# Nanobody design against nitrogen regulatory protein P-II from Pirellulaceae

Target sequence: MFTTKNARRVTIVMDAALKGFMLEKLSELGVRSYSFMNCHGQGHHAVTGDLYNGDDLLRLEIVTTTEIGAKILDWIHAAQFAQLSQYALFAYADHVEVDERDQSFRAAQ

Starting nanobody, numbered sequentially: QVQLVESGGGLVQAGGSLRLSCAASGFTRPPEVMYWYRQAPGKEREWVAAISRSEKLIEYADSVKGRFTISRDNAKNTVYLQMNSLKPEDTAVYYCYVVRGDEYWGQGTQVTVSA

Structure prediction before any mutation:
Amino acid sequence: MFTTKNARRVTIVMDAALKGFMLEKLSELGVRSYSFMNCHGQGHHAVTGDLYNGDDLLRLEIVTTTEIGAKILDWIHAAQFAQLSQYALFAYADHVEVDERDQSFRAAQ
Amino acid sequence: QVQLVESGGGLVQAGGSLRLSCAASGFTRPPEVMYWYRQAPGKEREWVAAISRSEKLIEYADSVKGRFTISRDNAKNTVYLQMNSLKPEDTAVYYCYVVRGDEYWGQGTQVTVSA
Repeated sequence: MFTTKNARRVTIVMDAALKGFMLEKLSELGVRSYSFMNCHGQGHHAVTGDLYNGDDLLRLEIVTTTEIGAKILDWIHAAQFAQLSQYALFAYADHVEVDERDQSFRAAQ
Repeated sequence: QVQLVESGGGLVQAGGSLRLSCAASGFTRPPEVMYWYRQAPGKEREWVAAISRSEKLIEYADSVKGRFTISRDNAKNTVYLQMNSLKPEDTAVYYCYVVRGDEYWGQGTQVTVSA
């Protein structure tokens, strides 16, 4: 049996064209570890309600601290109603347990 | 075939200006977001600026904000980087970058800023 600690898993699904900008913003918020995969999907834009379909979407997954997770969600929520309003973009988070010794998701120094 | 070609690099004294261009060709539709990155000797490649086709997304790295201006000509599929008030720390190879399914990088153009 190992001892766990609470962490936040943030998932971002977005237009692949945003990859460079998004990774830079995540770094500025203290993210240093992430994974991504190409994906397909359908949804509606948060601002317009217009349908989007895409073969060129990215799904980013970040395990990080609850503090950094909240900063990511706050920033994306603001940006999707501002400079990113024309793009497929949504994010959510859930609670996960990680090994208490795990150093892989600590904030960038 | 997809091609990104940068031009406009060179040697300039500190305080000077340069304008870089990157012509994109071979895309079936214009690139949605076009990026400039740079890589100084011995350092990791870093983001400099981004611009969307609609220009609703225009963003800069803090280190260049106020000195560099990104723009694009959608009719020519060309992105520009106007670099003013250049500093020696701006010395780098500058790369154009696009994501459309795959990632595409240009060959780069050298910018050298002498003291």

All structures and binding effects described here were computed, not measured.

## 1. Y35W/R100N/G101S

Binder Y35, in CDR1, lay against target G20 and F21 and hydrogen-bonded to the helix backbone at A17, G20 and F21. In CDR3, R100 grazed target D56 and G101 made a backbone hydrogen bond to it. The swaps were predicted to be severely damaging, so the starting design remained the reference. No reliable complex emerged, perhaps because tryptophan is bulkier than tyrosine and lacks its hydroxyl.

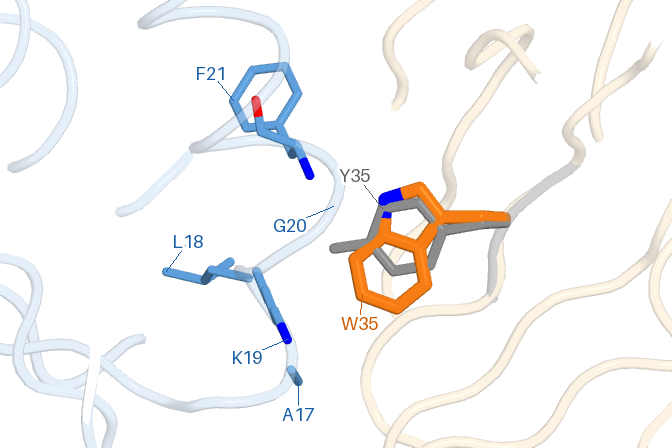
Y35W overlaid on the reference pose near target A17, G20 and F21, with the old side chain gray, the new one orange and target residues blue. Dashes in these pictures mark polar contacts in a single prediction; the text goes by what most predictions agree on, which may be fewer bonds.

## 2. E32R/K56R/E59D/G101Y

Binder E32 touched target A17 and hydrogen-bonded to Y87, while G101 bonded to target D56. In CDR2, K56 rested on target Q86 and E59 on F21. This variant underperformed badly in silico. Its placement was uncertain, leaving no contacts to show which swap mattered.

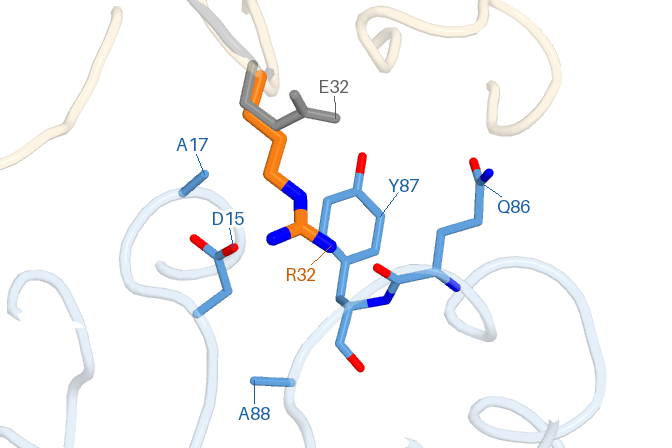
E32R overlaid on the reference pose near target D15, A17 and Y87.

## 3. V33F/Y35E/S54H/E59M

Binder V33 sat against target A17 and Y87, Y35 held the helix backbone, S54 hydrogen-bonded to target Q86, and E59 touched F21. Replacing all four was expected to hurt greatly. The nanobody found no clear position, possibly because glutamate at 35 put a charge where a ring had covered the helix.

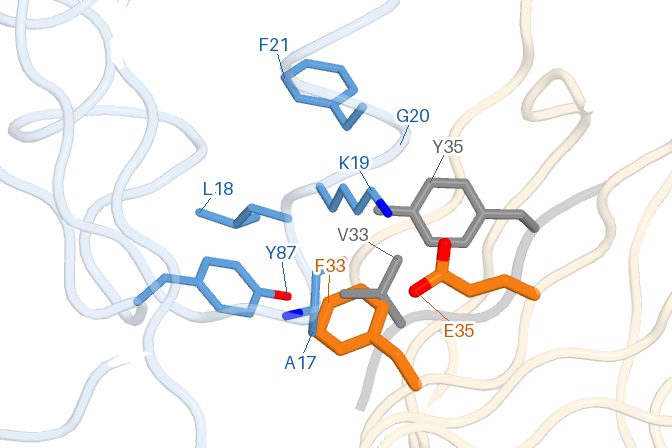
Y35E and V33F with target A17, G20, F21 and Y87.

## 4. Y35L/G101P

Both original residues made hydrogen bonds, Y35 to the target helix and G101 to target D56. The pair of swaps was predicted to be highly damaging, and no dependable pose was found. Leucine has no hydroxyl, and proline has no backbone NH and restricts the loop, so either could have been responsible.

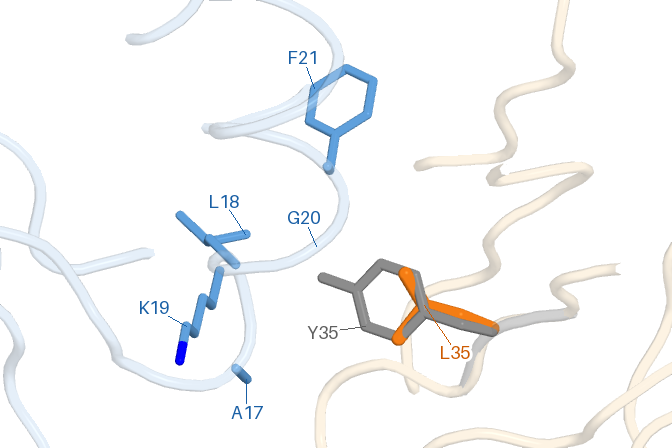
Y35L overlaid on the reference pose near target A17, G20 and F21.

## 5. S52M/K56Q/E59M

In CDR2, S52 brushed target Y87, K56 lay on Q86 and E59 met F21. The variant underperformed the reference by a wide margin in silico. The complex was poorly defined, though a long methionine at 52 may have crowded the target loop around Y87.

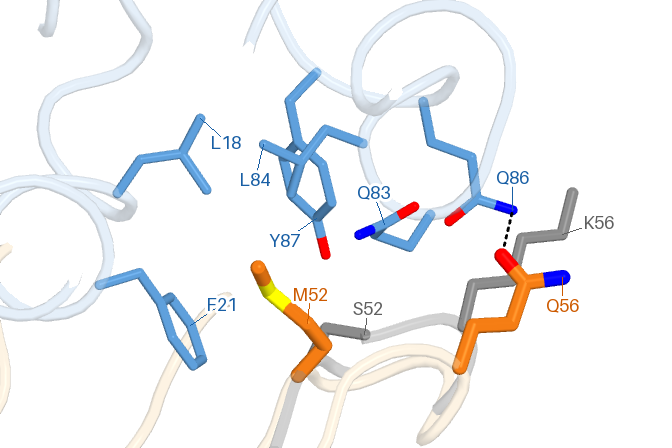
S52M and K56Q with target Q83, Q86 and Y87.

## 6. S54I/E59Q/V99I/R100D

Binder S54 bonded to target Q86, E59 touched F21, V99 touched A16, and R100 just reached target D56. These swaps were expected to hurt substantially and gave no trustworthy pose. Aspartate at 100 could have repelled target D56, although the other swaps may have contributed.

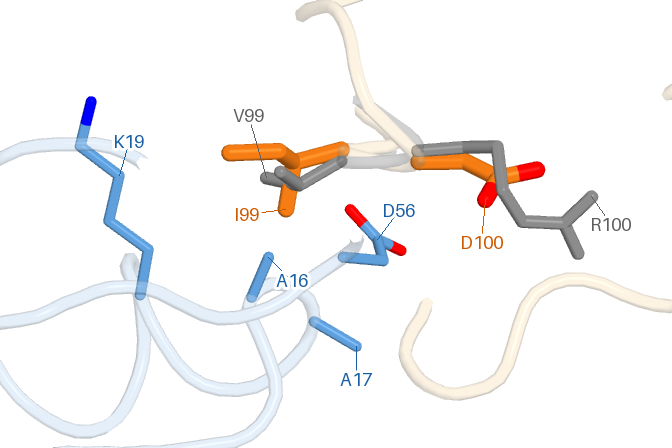
V99I and R100D with target A16, K19 and D56.

## 7. S52V/L57D/Y97R/V99I

Binder L57 nestled among target F21, Q83 and L84, and V99 met A16. S52 had only glancing contact with target Y87, as did Y97 with K19 and G20. The combination was predicted to be very damaging, with no settled binding mode. Burying an aspartate beside target F21 and L84 was one plausible cost.

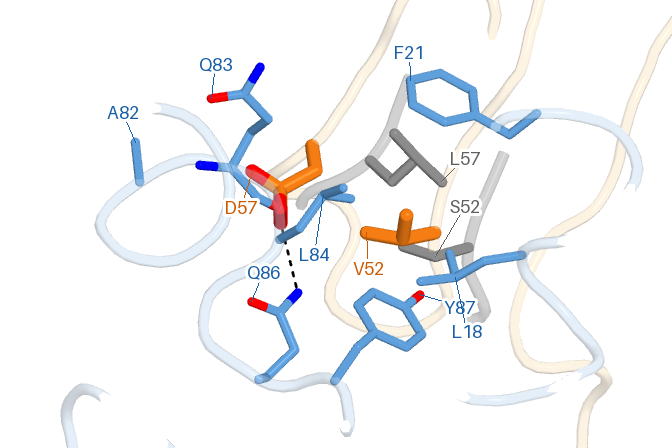
L57D and S52V with target F21, Q83, L84 and Y87.

## 8. Y35W/L57Y

Binder Y35 and L57 both leaned on target F21, with Y35 also bonded to the helix backbone. Enlarging them together produced a design that fell far short of the reference in silico. It could not be placed reliably, suggesting that the space around target F21 might not accept both larger rings.

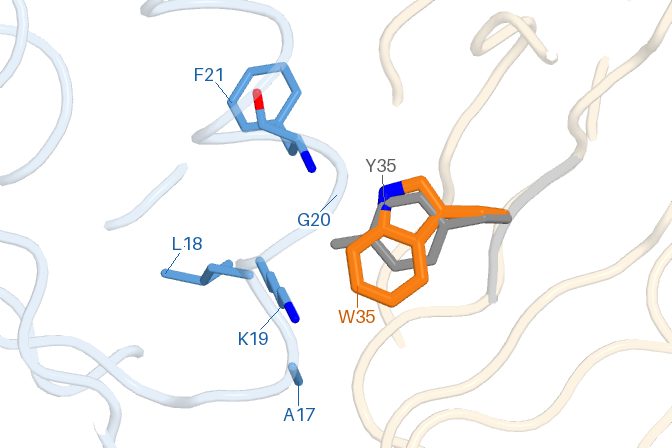
Y35W overlaid on the reference pose beside target A17, G20 and F21.

## 9. E32W/K56L/G101N/E103L

Binder E32 bonded to target Y87, K56 touched Q86, G101 bonded to target D56, and E103 formed a salt bridge with K19. The set was expected to hurt severely, and the pose was unresolved. Three charged side chains had become hydrophobic, and losing the partner for target K19 was one possible penalty.

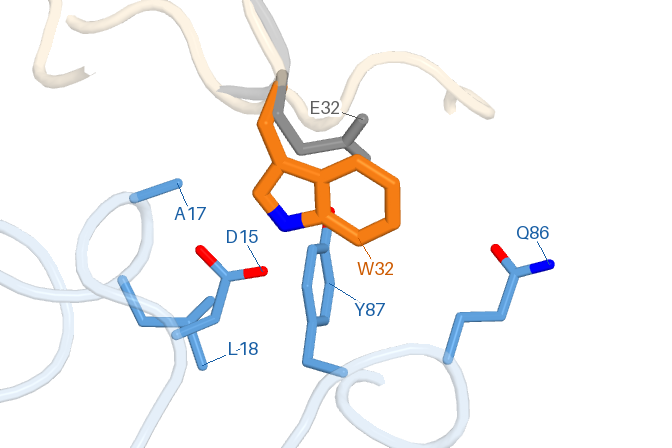
E32W overlaid on the reference pose near target D15, A17 and Y87.

## 10. E32Y/Y35Q/G101R/E103G

These positions supplied hydrogen bonds from binder E32 to target Y87, Y35 to the helix and G101 to target D56, plus the salt bridge from E103 to target K19. In silico, the variant underperformed heavily. No credible complex formed, perhaps because the ring at 35 and the acid at 103 were removed together.

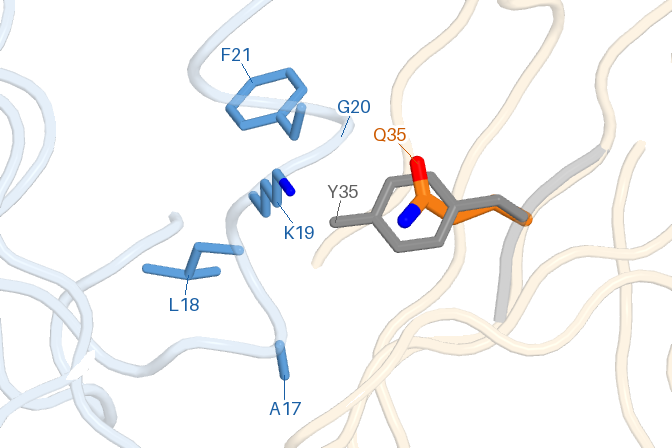
Y35Q overlaid on the reference pose near target A17, G20 and F21.

## 11. E32K/G101R

Binder E32 touched target A17 and bonded to Y87, and the G101 backbone bonded to target D56. The two swaps were predicted to be advantageous, and this design became the reference.

K32 gave up target Y87 but contacted D15 and A17 and formed salt bridges with D15 and D55. R101 only skimmed target N38 and D56, while binder V99 shifted from target A16 to A17 and K19. Positive charge probably suited this acidic patch, though neither swap was tested alone. Charge was no guarantee, since E32R and G101R had each appeared in an unfavorable combination.

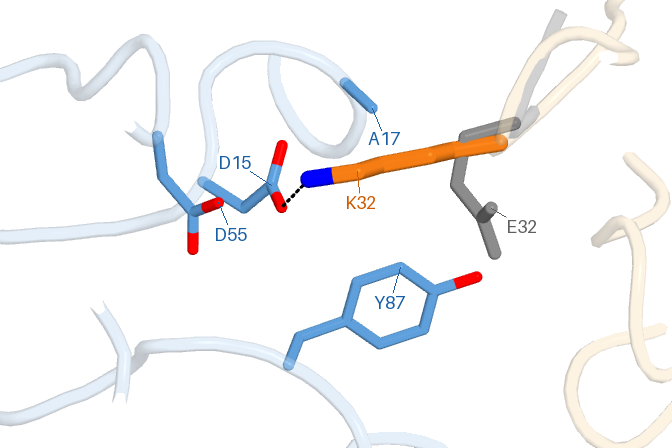
E32K with target D15, A17, D55 and Y87.

## 12. V33I/V99Y/E103D

Binder V33 touched target A17 and Y87, V99 lay on A17 and K19, and E103 paired with K19. The variant outperformed the reference in silico, and all three swaps were carried forward.

I33 additionally reached target L18. Y99 spanned target A16, K19 and L58 and hydrogen-bonded to N38, while D103 preserved the salt bridge. Binder R101 gained a backbone bond to target N38, and L57 traded target F21 for Y87. The larger side chains probably filled spare room, with tyrosine linking the target helix to neighboring strands.

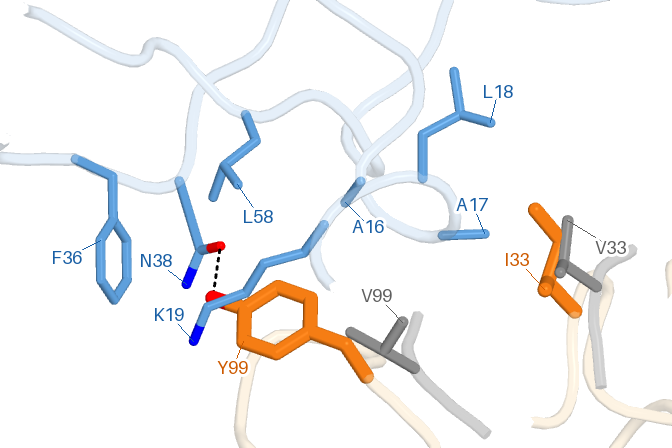
V99Y and V33I with target A16, L18, K19, N38 and L58.

## 13. S52V/D103A

Binder S52 lightly touched target Y87, and D103 held the salt bridge to K19. Changing both was expected to hurt a great deal, and the complex lost its defined pose. Alanine could not pair with target K19, and branched valine may have fitted poorly at 52; the effects could not be separated.

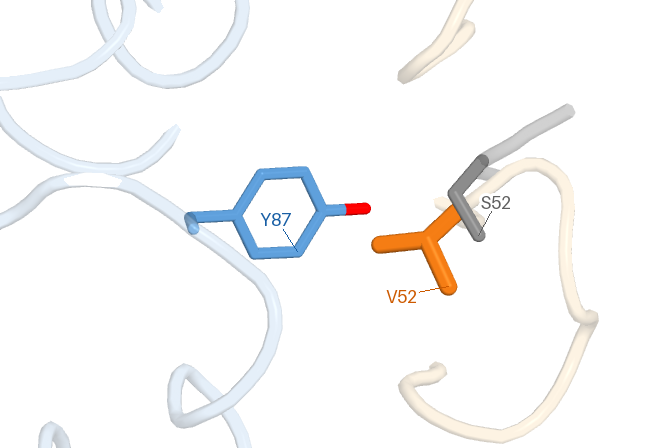
S52V with target Y87.

## 14. S52G/S54G/K56Q/D102R

Binder S52 grazed target Y87, and K56 by now only brushed Q86. Neither S54 nor D102 had a lasting target contact. The swaps were expected to help, and the variant took over as the reference.

Q56 settled against target Q86, binder L57 regained target F21, and E59 gained a hydrogen bond to target Q83. G52 still only grazed target Y87, and G54 and R102 made no stable contact. The glycines may have let CDR2 seat more closely, and R102 may have complemented the acidic patch from a distance, but no swap was isolated.

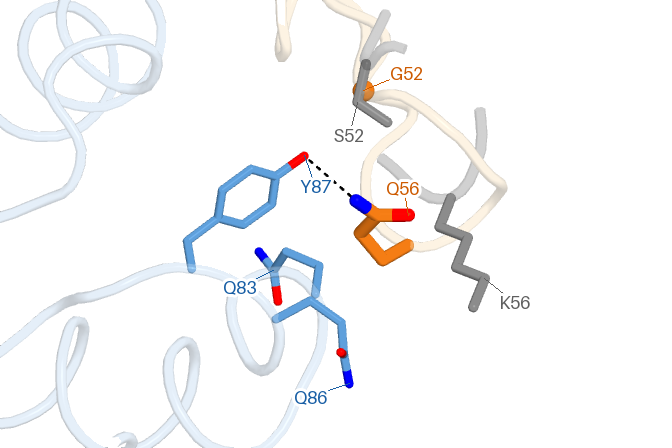
K56Q and S52G with target Q83, Q86 and Y87.

## 15. L57I/Y99E/R101I/D103E

Binder L57 contacted target F21, Q83, L84 and Y87, and Y99 covered A16, K19 and L58 while bonding to N38. R101 had a backbone bond to target N38 and a salt bridge to D55, and D103 paired with K19. The swaps were predicted to be strongly damaging, leaving no convincing pose. Losing the ring at 99 and making CDR3 more negative near target D55 and D56 were plausible causes.

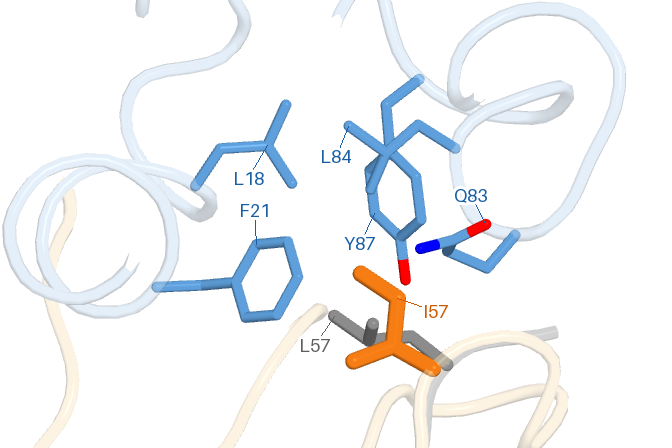
L57I with target F21, Q83, L84 and Y87.

## 16. Q56R/Y99S/R100E

Binder Q56 rested on target Q86, Y99 linked the helix to target N38 and L58, and R100 now formed a salt bridge with target D56. This design underperformed in silico, so the reference stood.

R56 kept target Q86 and added a hydrogen bond to S85. S99 bonded to the backbone of target A16 and A17, but no longer reached K19, N38 or L58. E100 merely skimmed target A16 and D56. Binder R101 picked up the salt bridge to target D56 but lost its bond to N38. The new bonds apparently did not repay the lost ring and the reversed charge.

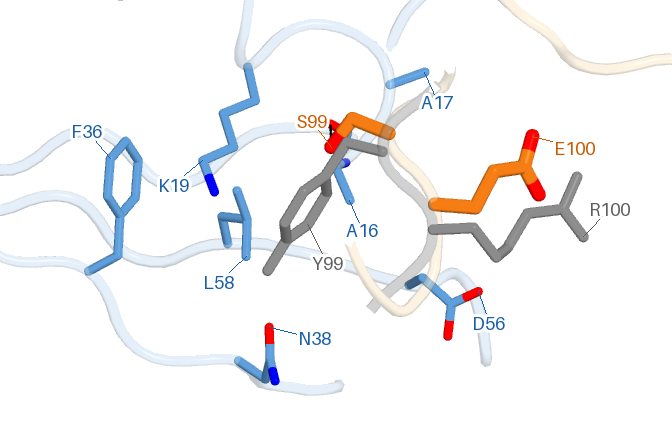
Y99S and R100E with target A16, A17, N38, D56 and L58.

## 17. K32L/Y99T/R100K/D103E

Binder K32, R100 and D103 formed salt bridges with target D15, D56 and K19, respectively, and Y99 reached target A16, K19, N38 and L58. The swaps were expected to hurt badly.

L32 touched target D15 and A17, and K100 touched target D56, but neither made a salt bridge. T99 contacted only target A17, while E103 kept the pairing with K19. Weaker charge pairing and the missing ring probably both contributed.

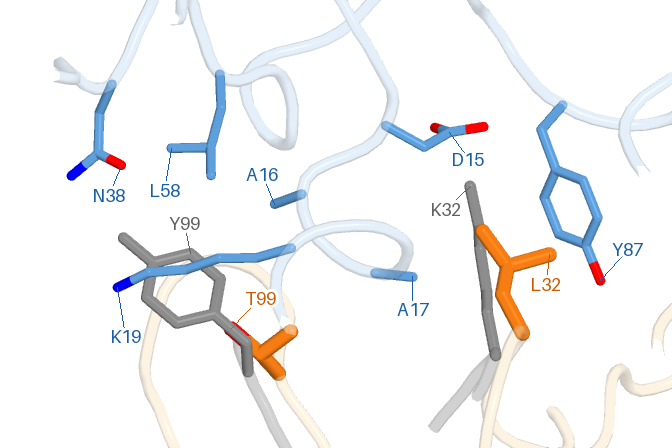
Y99T and K32L with target D15, A16, A17, N38 and L58.

## 18. Y35L/Y97P

Binder Y35 still covered target G20 and F21 and bonded to the helix backbone, while Y97 lightly touched target K19 and G20. The pair was predicted to be severely damaging.

L35 lost the hydrogen bonds and hardly reached target G20 and F21, and P97 made no lasting contact. Binder Y37 bonded to the backbone of target G20 and R101 leaned on N38, but Y99 moved toward G20, abandoning target A16, N38 and L58. Losing the tyrosine anchor probably unsettled the interface, although proline may also have distorted the base of CDR3.

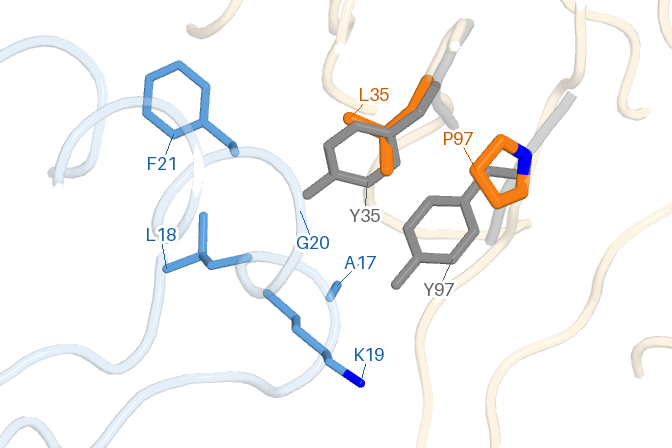
Y35L and Y97P with target A17, K19, G20 and F21.

## Final design and what the target wants

The best design came from step 14 and carried E32K/V33I/S52G/S54G/K56Q/V99Y/G101R/D102R/E103D. It far outperformed the start in silico, with a confidently predicted interface.

Final sequence: QVQLVESGGGLVQAGGSLRLSCAASGFTRPPKIMYWYRQAPGKEREWVAAIGRGEQLIEYADSVKGRFTISRDNAKNTVYLQMNSLKPEDTAVYYCYVYRRRDYWGQGTQVTVSA

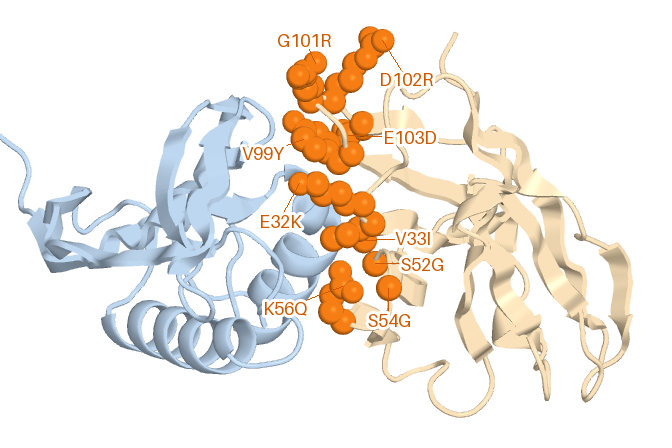
The final complex, with the target pale blue, the binder pale orange and side chains differing from the start as orange spheres.

The predictions favored a binder that gripped the target helix with two tyrosines. Y35 covered target G20 and F21 and bonded to the backbone, while Y99 reached across to target N38 and L58. Binder I33 and L57 supplied aliphatic contact around target L18, F21, L84 and Y87, supported by framework W47 on target F21 and E24.

Around that core, the predictions favored complementary charges: binder K32, R100 and R101 facing target D15, D56 and D55, and an acid at 103 facing target K19. In CDR2, they favored small residues at 52 and 54, with Q56 and E59 meeting target Q86 and Q83.

Changes to avoid, as modelled, were replacing either tyrosine, removing the acid at 103, putting an acid at 100, enlarging 52 and substituting L57. Every step combined swaps, so these preferences remained inferences from combinations.